# Mutations at the interface between an antibody Fv and a bacterial carrier domain

The starting design is an antibody Fv that sits against a bacterial carrier domain-containing protein, touching it with all three heavy chain CDR loops and two from the light chain. Every structure and binding effect described here is inferred by computation rather than observed.

Target sequence: MTEFTIDDLRRIMRGSAGAEDGERLDGDALDADFADLGYDSLAVLEIHSQIENTFDLTLPDDALSRMRTPRETVSVVNACIGNTGEGE

Starting design: VH: QVQLVQSGAEVKKPGSSVKVSCKASGGTFSNALIHWVRQAPGQGLEWMGGILPVLDLTDYNQRFKGRVTITADESTSTAYMELSSLRSEDTAVYYCARLVDSGRPGMYFGYWGQGTLVTVSS VL: DIVMTQTPLSLSVTPGQPASISCRSSQSLVRSTGNNYLHWYLQKPGQSPQLLIYFGSNRASGVPDRFSGSGSGTDFTLKISRVEAEDVGVYYCMQGLQLPFTFGQGTKLEIK

Folding the sequences together gives this model.
């Protein structure tokens, strides 16, 4: 079973201007909306696409509305992974 | 089939504002990127900004220095572009366009509205 | 901003003859995945722009195979193998790599 971690998300978000100054996606930043972290609409959609491609997932049609922050993103993705393994 | 239908032509005085609507049909609106591109008479295409409606996330071309406001109403599948402090140089055809989610990386305008002529004259 | 430069700005072609339009960007449009974020549009007289080519070389649905795109990085070319009367209009390249999206100046194609 594969787990989606915050480090996986950081890797996908690589190249963010906010992260280059030695700051990492942690603490209060995990609960900030992606827009408040400086991500434009292209970046948000690319993150979503990269999650699907990297983990071979199909996220629900409404996933973006439930993945507004980094923490919510990790939770939603892991719920999708966990559901495919449920019922053992 | 995706279709984008815009509001009709407008004639405006300098200093006023205009709000152009873009109603989308076919396909999912909340995840669509709706962008605005304008074209002055006899000139090329200029990107103005766009919105991701599901997150109310907007992006603006800084050339307009805060004169552009883009909004969306998910209940009517309609995006709006408002341009304030109009000048004669703002006379143009304003297009809305939808970026295609084709499963290929990258962003390109696959669907365009019919255009809305805005004329700014005293 | 990424500057997009098209040449020529105007092109007059005898029907049945080839045409070629060049587009150069001020920085590379290729991502590490190998995709080129360069797209071509045609605006026929009195119409909205329409997508012709995406990612440098892929034809959009319904676009005839006489249209082809090539190039990588900073240099891109749109070719029409045999120009037809319906091909008249203004051709634009656009970069979709980063905001703000930017277009070339346009190339007006006319029939001689």
């Amino acid at each position: 079973m594969t787990e989606f971690t915050i480090d996986d998300l950081r890797r996908i978000m690589r190249g963010s201007a906010g992260a280059e100054d030695g700051e990492r996606l942690d603490g209060d930043a995990l609960d900030a909306d992606f827009a408040d972290l400086g991500y434009d609409s292209l970046a948000v959609l690319e993150i979503h696409s990269q999650i699907e491609n990297t983990f071979d997932l199909t996220l629900p049609d409404d996933a973006l509305s439930r993945m507004r922050t980094p923490r919510e993103t990790v939770s939603v993705v892991n719920a999708c992974i966990g559901n495919t393994g449920e019922g053992e | 089939q995706v279709q984008l239908v815009q509001s009709g032509a407008e004639v405006k005085k300098p200093g006023s504002s205009v709000k152009v609507s873009c109603k989308a049909s076919g396909g999912t609106f909340s995840n669509a990127l709706i962008h605005w591109v304008r074209q002055a008479p006899g000139q090329g295409l200029e990107w103005m900004g766009g919105i991701l409606p599901v997150l109310d996330l907007t992006d603006y071309n800084q050339r307009f220095k805060g004169r552009v406001t883009i909004t969306a109403d998910e209940s009517t599948s309609t995006a709006y572009m408002e341009l304030s402090s109009l000048r004669s140089e703002d006379t143009a055809v304003y297009y809305c366009a939808r970026l295609v989610d084709s499963g290929r990386p990258g962003m390109y305008f696959g669907y365009w509205g019919q255009g809305t002529l805005v004329t700014v004259s005293s | 901003d990424i500057v997009m430069t098209q040449t020529p700005l105007s092109l007059s072609v005898t029907p049945g003859q080839p045409a070629s339009i060049s587009c150069r960007s001020s920085q590379s449009l290729v991502r590490s995945t190998g995709n080129n974020y360069l797209h071509w549009y045609l605006q026929k007289p009195g119409q909205s722009p329409q997508l012709l080519i995406y990612f440098g070389s892929n034809r959009a649905s319904g676009v005839p195979d006489r249209f082809s795109g090539s190039g990588s990085g900073t240099d891109f070319t749109l070719k029409i193998s045999r120009v037809e009367a319906e091909d008249v209009g203004v051709y634009y390249c656009m970069q979709g790599l980063q905001l703000p999206f930017t277009f070339g100046q346009g190339t007006k194609l006319e029939i001689k």

Numbering is sequential along each chain; antibody residues are marked heavy or light. Heavy L33 and L52 rest on target L45, while heavy M107, light L99 and light F101 gather around target L42. Heavy D59 hydrogen-bonds to target S41, despite lying near the like charge of target D40, and light R31 forms a salt bridge with target E46. Each variant is built on the best design so far, the incumbent, and compared with it.

## Heavy Y to F at position 108

Heavy Y108, in CDR-H3, has no lasting contact with the target. Mutating it to F is predicted to leave binding about as it is, and the incumbent stays. The new ring makes no lasting contact either, so the lost hydroxyl probably contributes little.

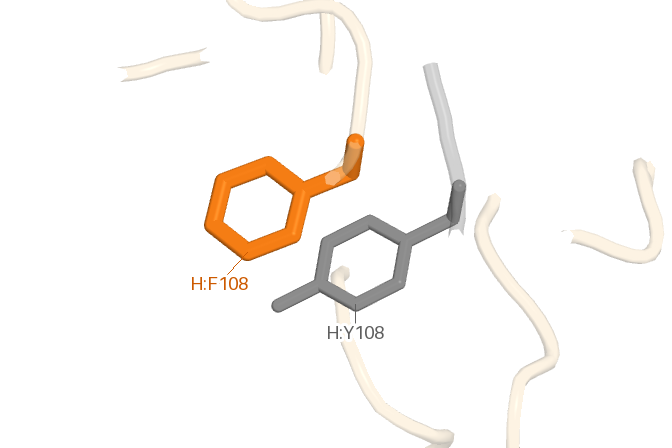
Heavy Y to F at position 108, old side chain gray and new orange, with no target residue (blue in close-ups) near enough to draw. These views use one predicted model apiece and draw its polar contacts as dashes; the discussion ignores those that don't recur across predictions.

## Heavy N to S at position 31

Heavy N31, in CDR-H1, hydrogen-bonds to the backbone of target D61. Modelled engagement by the S variant persists essentially unchanged, and N is retained. The shorter side chain loses the bond, which suggests that it is dispensable.

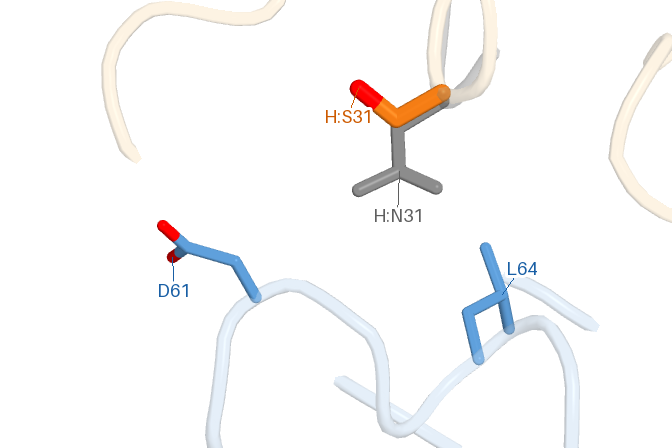
Heavy N to S at position 31, with target D61 and L64.

## Heavy A to H at position 32 and L to I at position 33

In CDR-H1, heavy A32 has no stable contact and heavy L33 lies against target L45. Following both mutations, the target is expected to be bound better, and this variant becomes the incumbent. Heavy H32 gains no stable contact, whereas heavy I33 meets target S41 as well as L45. Its branched shape may suit this helix better, although neither mutation is tested alone.

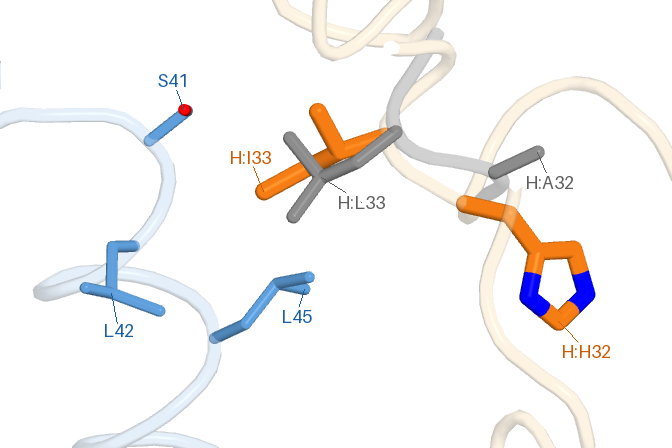
Heavy A to H at position 32 and L to I at position 33, with target S41, L42 and L45.

## Heavy I to Y at position 33 and G to N at position 103

Heavy I33 touches target S41 and L45; heavy G103, in CDR-H3, has no regular partner. With both mutations present, computed binding appears greatly diminished, and the incumbent stands. The variant cannot be placed reliably on the target. The ring may crowd the helix, or the loop may need glycine's flexibility, but no contacts are available to decide.

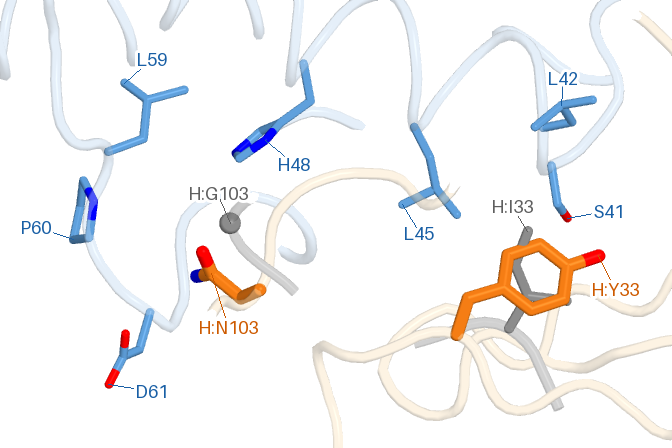
Heavy I to Y at position 33 and G to N at position 103, with target residues including S41, L45, H48 and D61.

## Heavy L to M at position 57

Heavy L57, in CDR-H2, touches target S41 in the incumbent. The M variant is predicted to bind more tightly and is carried forward. Heavy M57 reaches target A35, D40, S41 and V44, and heavy N31 gains contact with target L64. The longer, flexible side chain probably follows the surface at the start of the helix more closely.

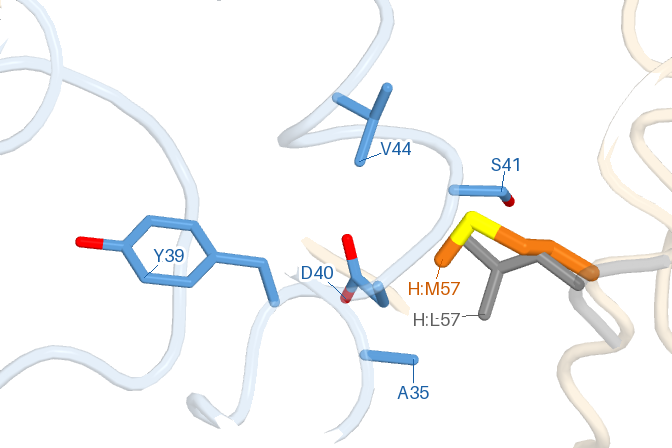
Heavy L to M at position 57, with target A35, Y39, D40, S41 and V44.

## Heavy M to L at position 57 and light L to I at position 99

Heavy M57 spans target A35, D40, S41 and V44, while light L99, in CDR-L3, rests on target D40 and L42. The computed effect of the pair is to weaken binding sharply, so neither is kept. Heavy L57 retains only target S41 and V44, and light I99 loses target L42, although light R31 gains a hydrogen bond to the target S16 backbone. Undoing the methionine likely explains part of the drop, and the lost hydrophobic contact may deepen it.

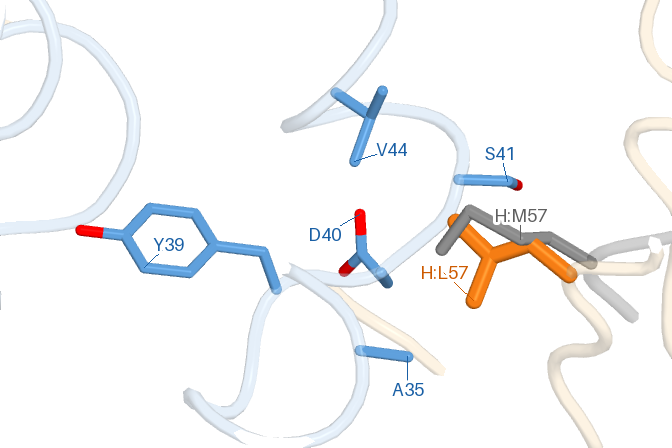
Heavy M to L at position 57, with target A35, Y39, D40, S41 and V44.

## Heavy N to D at position 31

Heavy N31 now bonds to the target D61 backbone and touches target L64. Predicted engagement by the D variant holds roughly steady, leaving the incumbent in place. Heavy D31 only grazes target L45 and L64, again suggesting that the amide's contacts matter little.

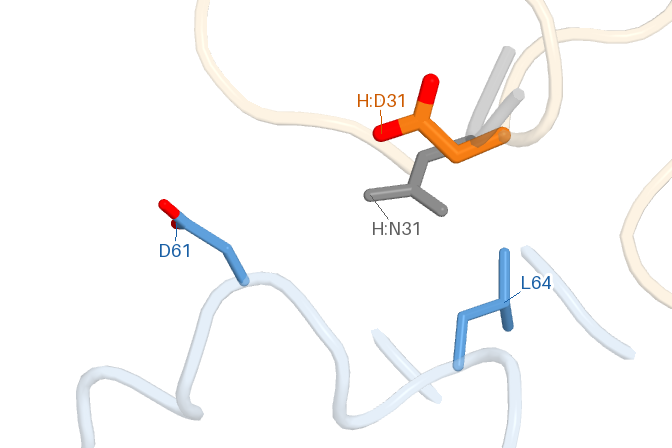
Heavy N to D at position 31, with target D61 and L64.

## Heavy N to Y at position 31 and light L to I at position 99

Heavy N31 contacts target D61 and L64, and light L99 contacts target D40 and L42. After these mutations, the target is expected to be bound far worse than by the incumbent, which remains. No dependable arrangement of the complex emerges. The light mutation recurs from an earlier large loss, which casts suspicion on it, but the bulky tyrosine could also be responsible.

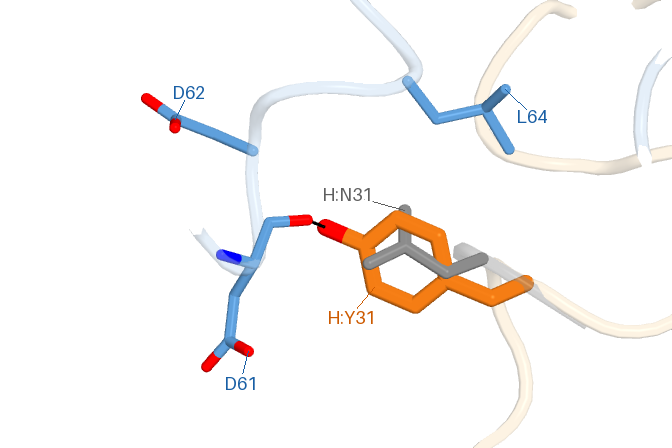
Heavy N to Y at position 31, with target D61, D62 and L64.

## Heavy N to D at position 31 and L to M at position 55

Heavy N31 meets target D61 and L64; heavy L55, in CDR-H2, lies against target L64 and R68. With this pair, modelled binding appears diminished, and the variant is set aside. Heavy D31 merely brushes the target. Heavy M55 trades target L64 for V44 and stays against R68, adding a backbone hydrogen bond there. Because the aspartate alone is about neutral, the methionine is the likelier cause, perhaps through a poorer fit beside target L64.

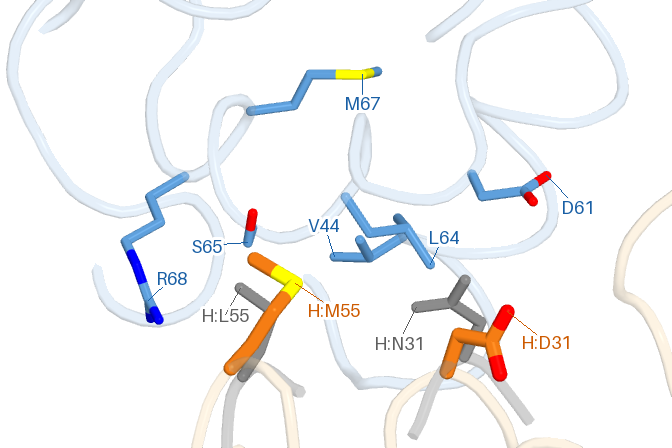
Heavy N to D at position 31 and L to M at position 55, with target residues including V44, D61, L64 and R68.

## Light R to Y at position 31

In the incumbent, light R31 of CDR-L1 leans on target A17. By prediction, the Y variant may well bind about as tightly, and it is not adopted. Light Y31 touches and hydrogen-bonds to target E46, while light Y37 loses its own bond to that residue and heavy M107 gains contact with target L42. One donor seems simply to replace another.

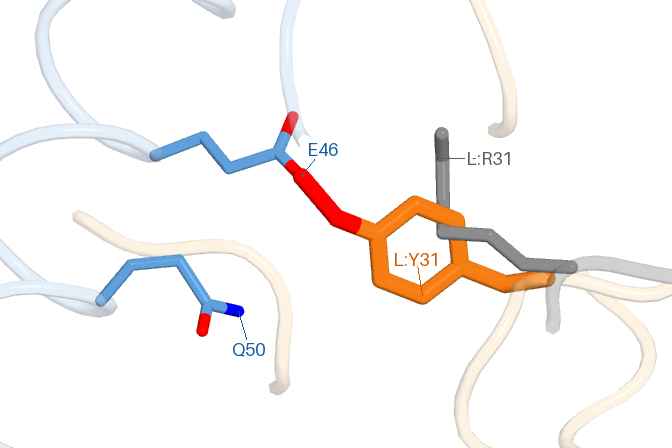
Light R to Y at position 31, with the old binder overlaid on the new pose beside target E46 and Q50.

## Heavy L to R at position 55

Heavy L55 sits against target L64 and R68. Mutation to R is predicted to weaken binding greatly, so L stays. Heavy R55 hydrogen-bonds to the backbones of target L64 and M67, but it presses a positive charge against target R68, and the antibody shifts. Repulsion and the loss of leucine's nonpolar fit plausibly outweigh the new bonds.

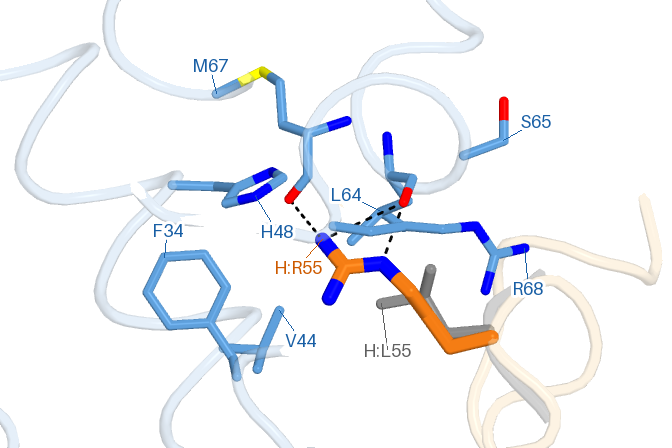
Heavy L to R at position 55, with target residues including L64, M67 and R68.

## Heavy L to N at position 55 and light L to I at position 99

Heavy L55 covers target L64 and R68, and light L99 covers target D40 and L42. Computed engagement by this variant wanes steeply, and the incumbent holds. Its placement is too uncertain for contacts to be read. A small polar residue may serve poorly beside target L64, but its effect cannot be separated from that of the light isoleucine.

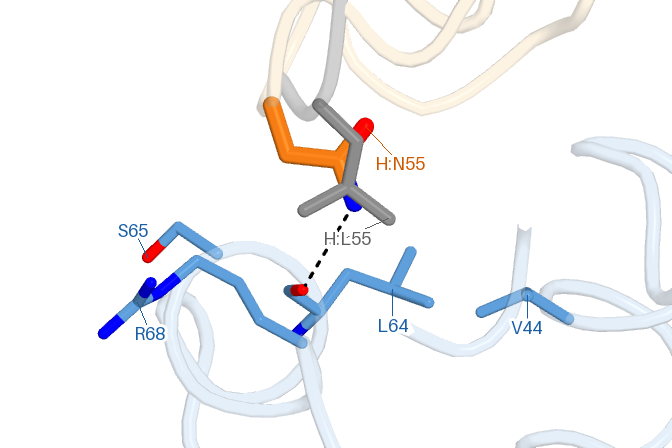
Heavy L to N at position 55, with target V44, L64, S65 and R68.

## Light R to T at position 31

Light R31 touches target A17. Following mutation to T, the target is expected to be bound about equally well, and R remains. Light T31 lies against target G15 and bonds to its backbone, while light Y37 and L97 take up target A17. Meanwhile heavy L52 loses target L45 and heavy M57 loses target A35, so gains and losses may cancel.

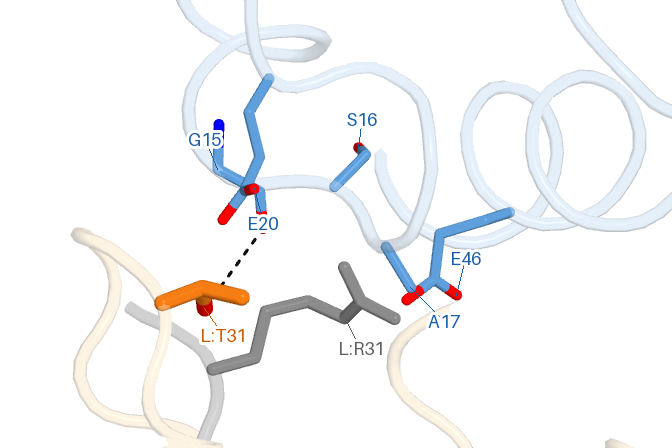
Light R to T at position 31, with target residues including G15, S16 and A17.

## Light L to F at position 99

Light L99 rests on target D40 and L42. In the presence of F, predicted binding appears enhanced, and the variant becomes the incumbent. Light F99 keeps the same partners, and light R31 gains a hydrogen bond to the target S16 backbone. The broad ring probably covers this patch more fully than leucine or isoleucine can.

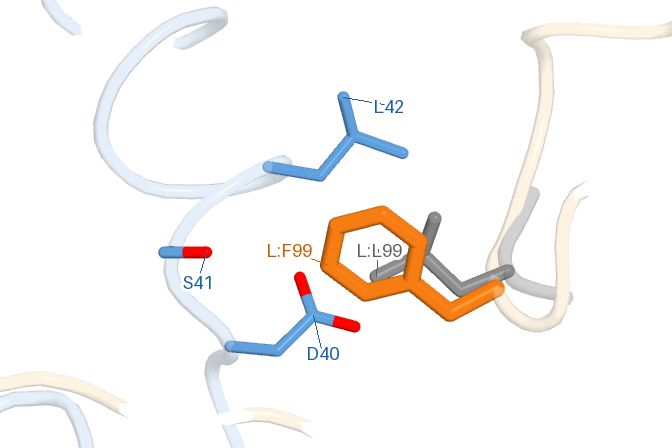
Light L to F at position 99, with target D40, S41 and L42.

## Heavy I to M at position 33

Heavy I33 lies on target S41 and L45. Taken alone, the M variant is modelled as binding about as tightly, so I is retained. Heavy M33 touches the same residues, while heavy N31 loses target L64. The site apparently accepts more than one nonpolar shape.

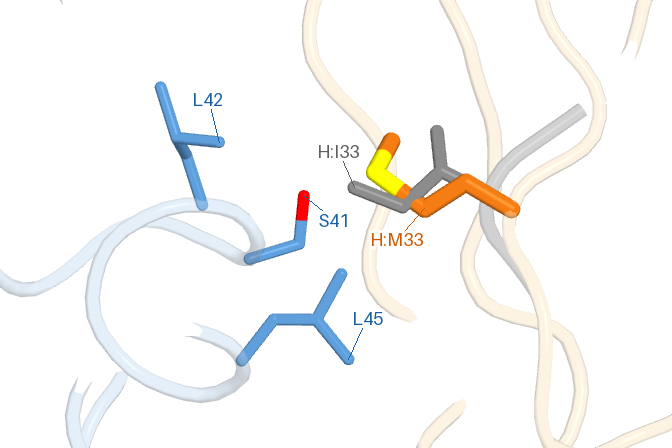
Heavy I to M at position 33, with target S41, L42 and L45.

## Heavy I to L at position 33 and light F to N at position 99

Heavy I33 contacts target S41 and L45, and light F99 contacts target D40 and L42. Together the mutations are computed to weaken binding severely, and neither is kept. The antibody shifts, heavy L33 only skims the helix, and light N99 has no persistent contact. Losing the aromatic cover over target L42 is a plausible cause, though the heavy mutation may share responsibility.

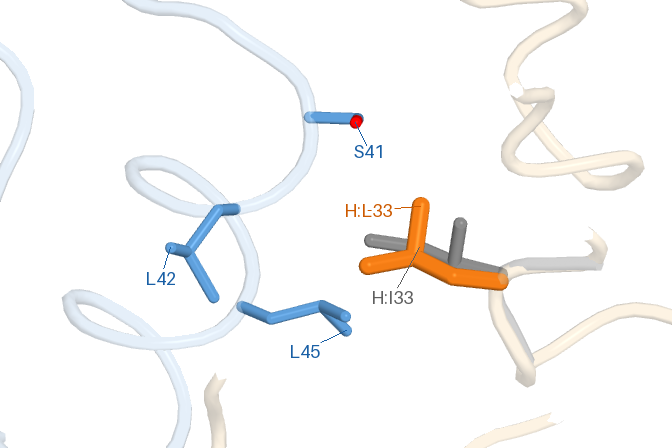
Heavy I to L at position 33, with target S41, L42 and L45.

## The resulting design and the target's preferences

The best design carries heavy A to H at position 32, L to I at position 33 and L to M at position 57, with light L to F at position 99. It is predicted to bind far better than the start, and its interface is modelled with confidence.

Final design: VH: QVQLVQSGAEVKKPGSSVKVSCKASGGTFSNHIIHWVRQAPGQGLEWMGGILPVLDMTDYNQRFKGRVTITADESTSTAYMELSSLRSEDTAVYYCARLVDSGRPGMYFGYWGQGTLVTVSS VL: DIVMTQTPLSLSVTPGQPASISCRSSQSLVRSTGNNYLHWYLQKPGQSPQLLIYFGSNRASGVPDRFSGSGSGTDFTLKISRVEAEDVGVYYCMQGLQFPFTFGQGTKLEIK

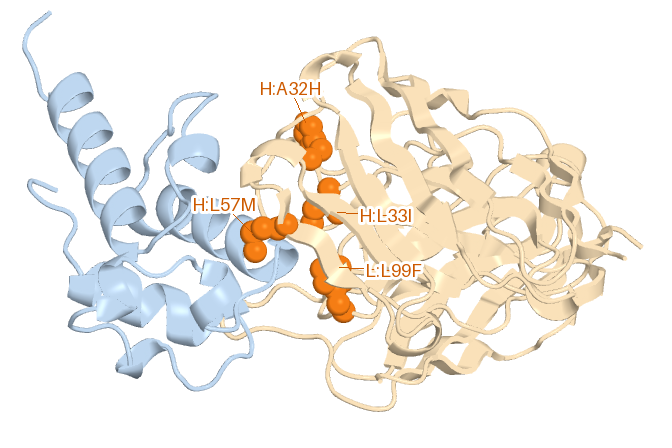
The final complex, with the target pale blue, the binder pale orange and side chains that differ from the start as orange spheres.

The predictions favor close nonpolar cover of the target from D40 to L45. This means an aromatic F at light 99, joining light F101 over target L42; a flexible M at heavy 57; and I or M at heavy 33, joining heavy L52 over target L45. Polar contacts surround this core in the final model, although none is mutated directly: heavy D59 bonds to target S41, light Y37 bonds to target E46, and heavy R104 forms a salt bridge with target E52. Heavy 31 tolerates S or D and light 31 tolerates Y or T, without predicted gain.

The predictions also favor keeping L at heavy 55, even though it is not a steady contact in the final model, and avoiding positive charge there, beside target R68. They argue more tentatively against I or N at light 99, M or N at heavy 55, Y at heavy 31 or 33, and N at heavy 103, each seen only in paired mutations. On this surface, better-fitting nonpolar side chains are expected to help more than added hydrogen bonds alone.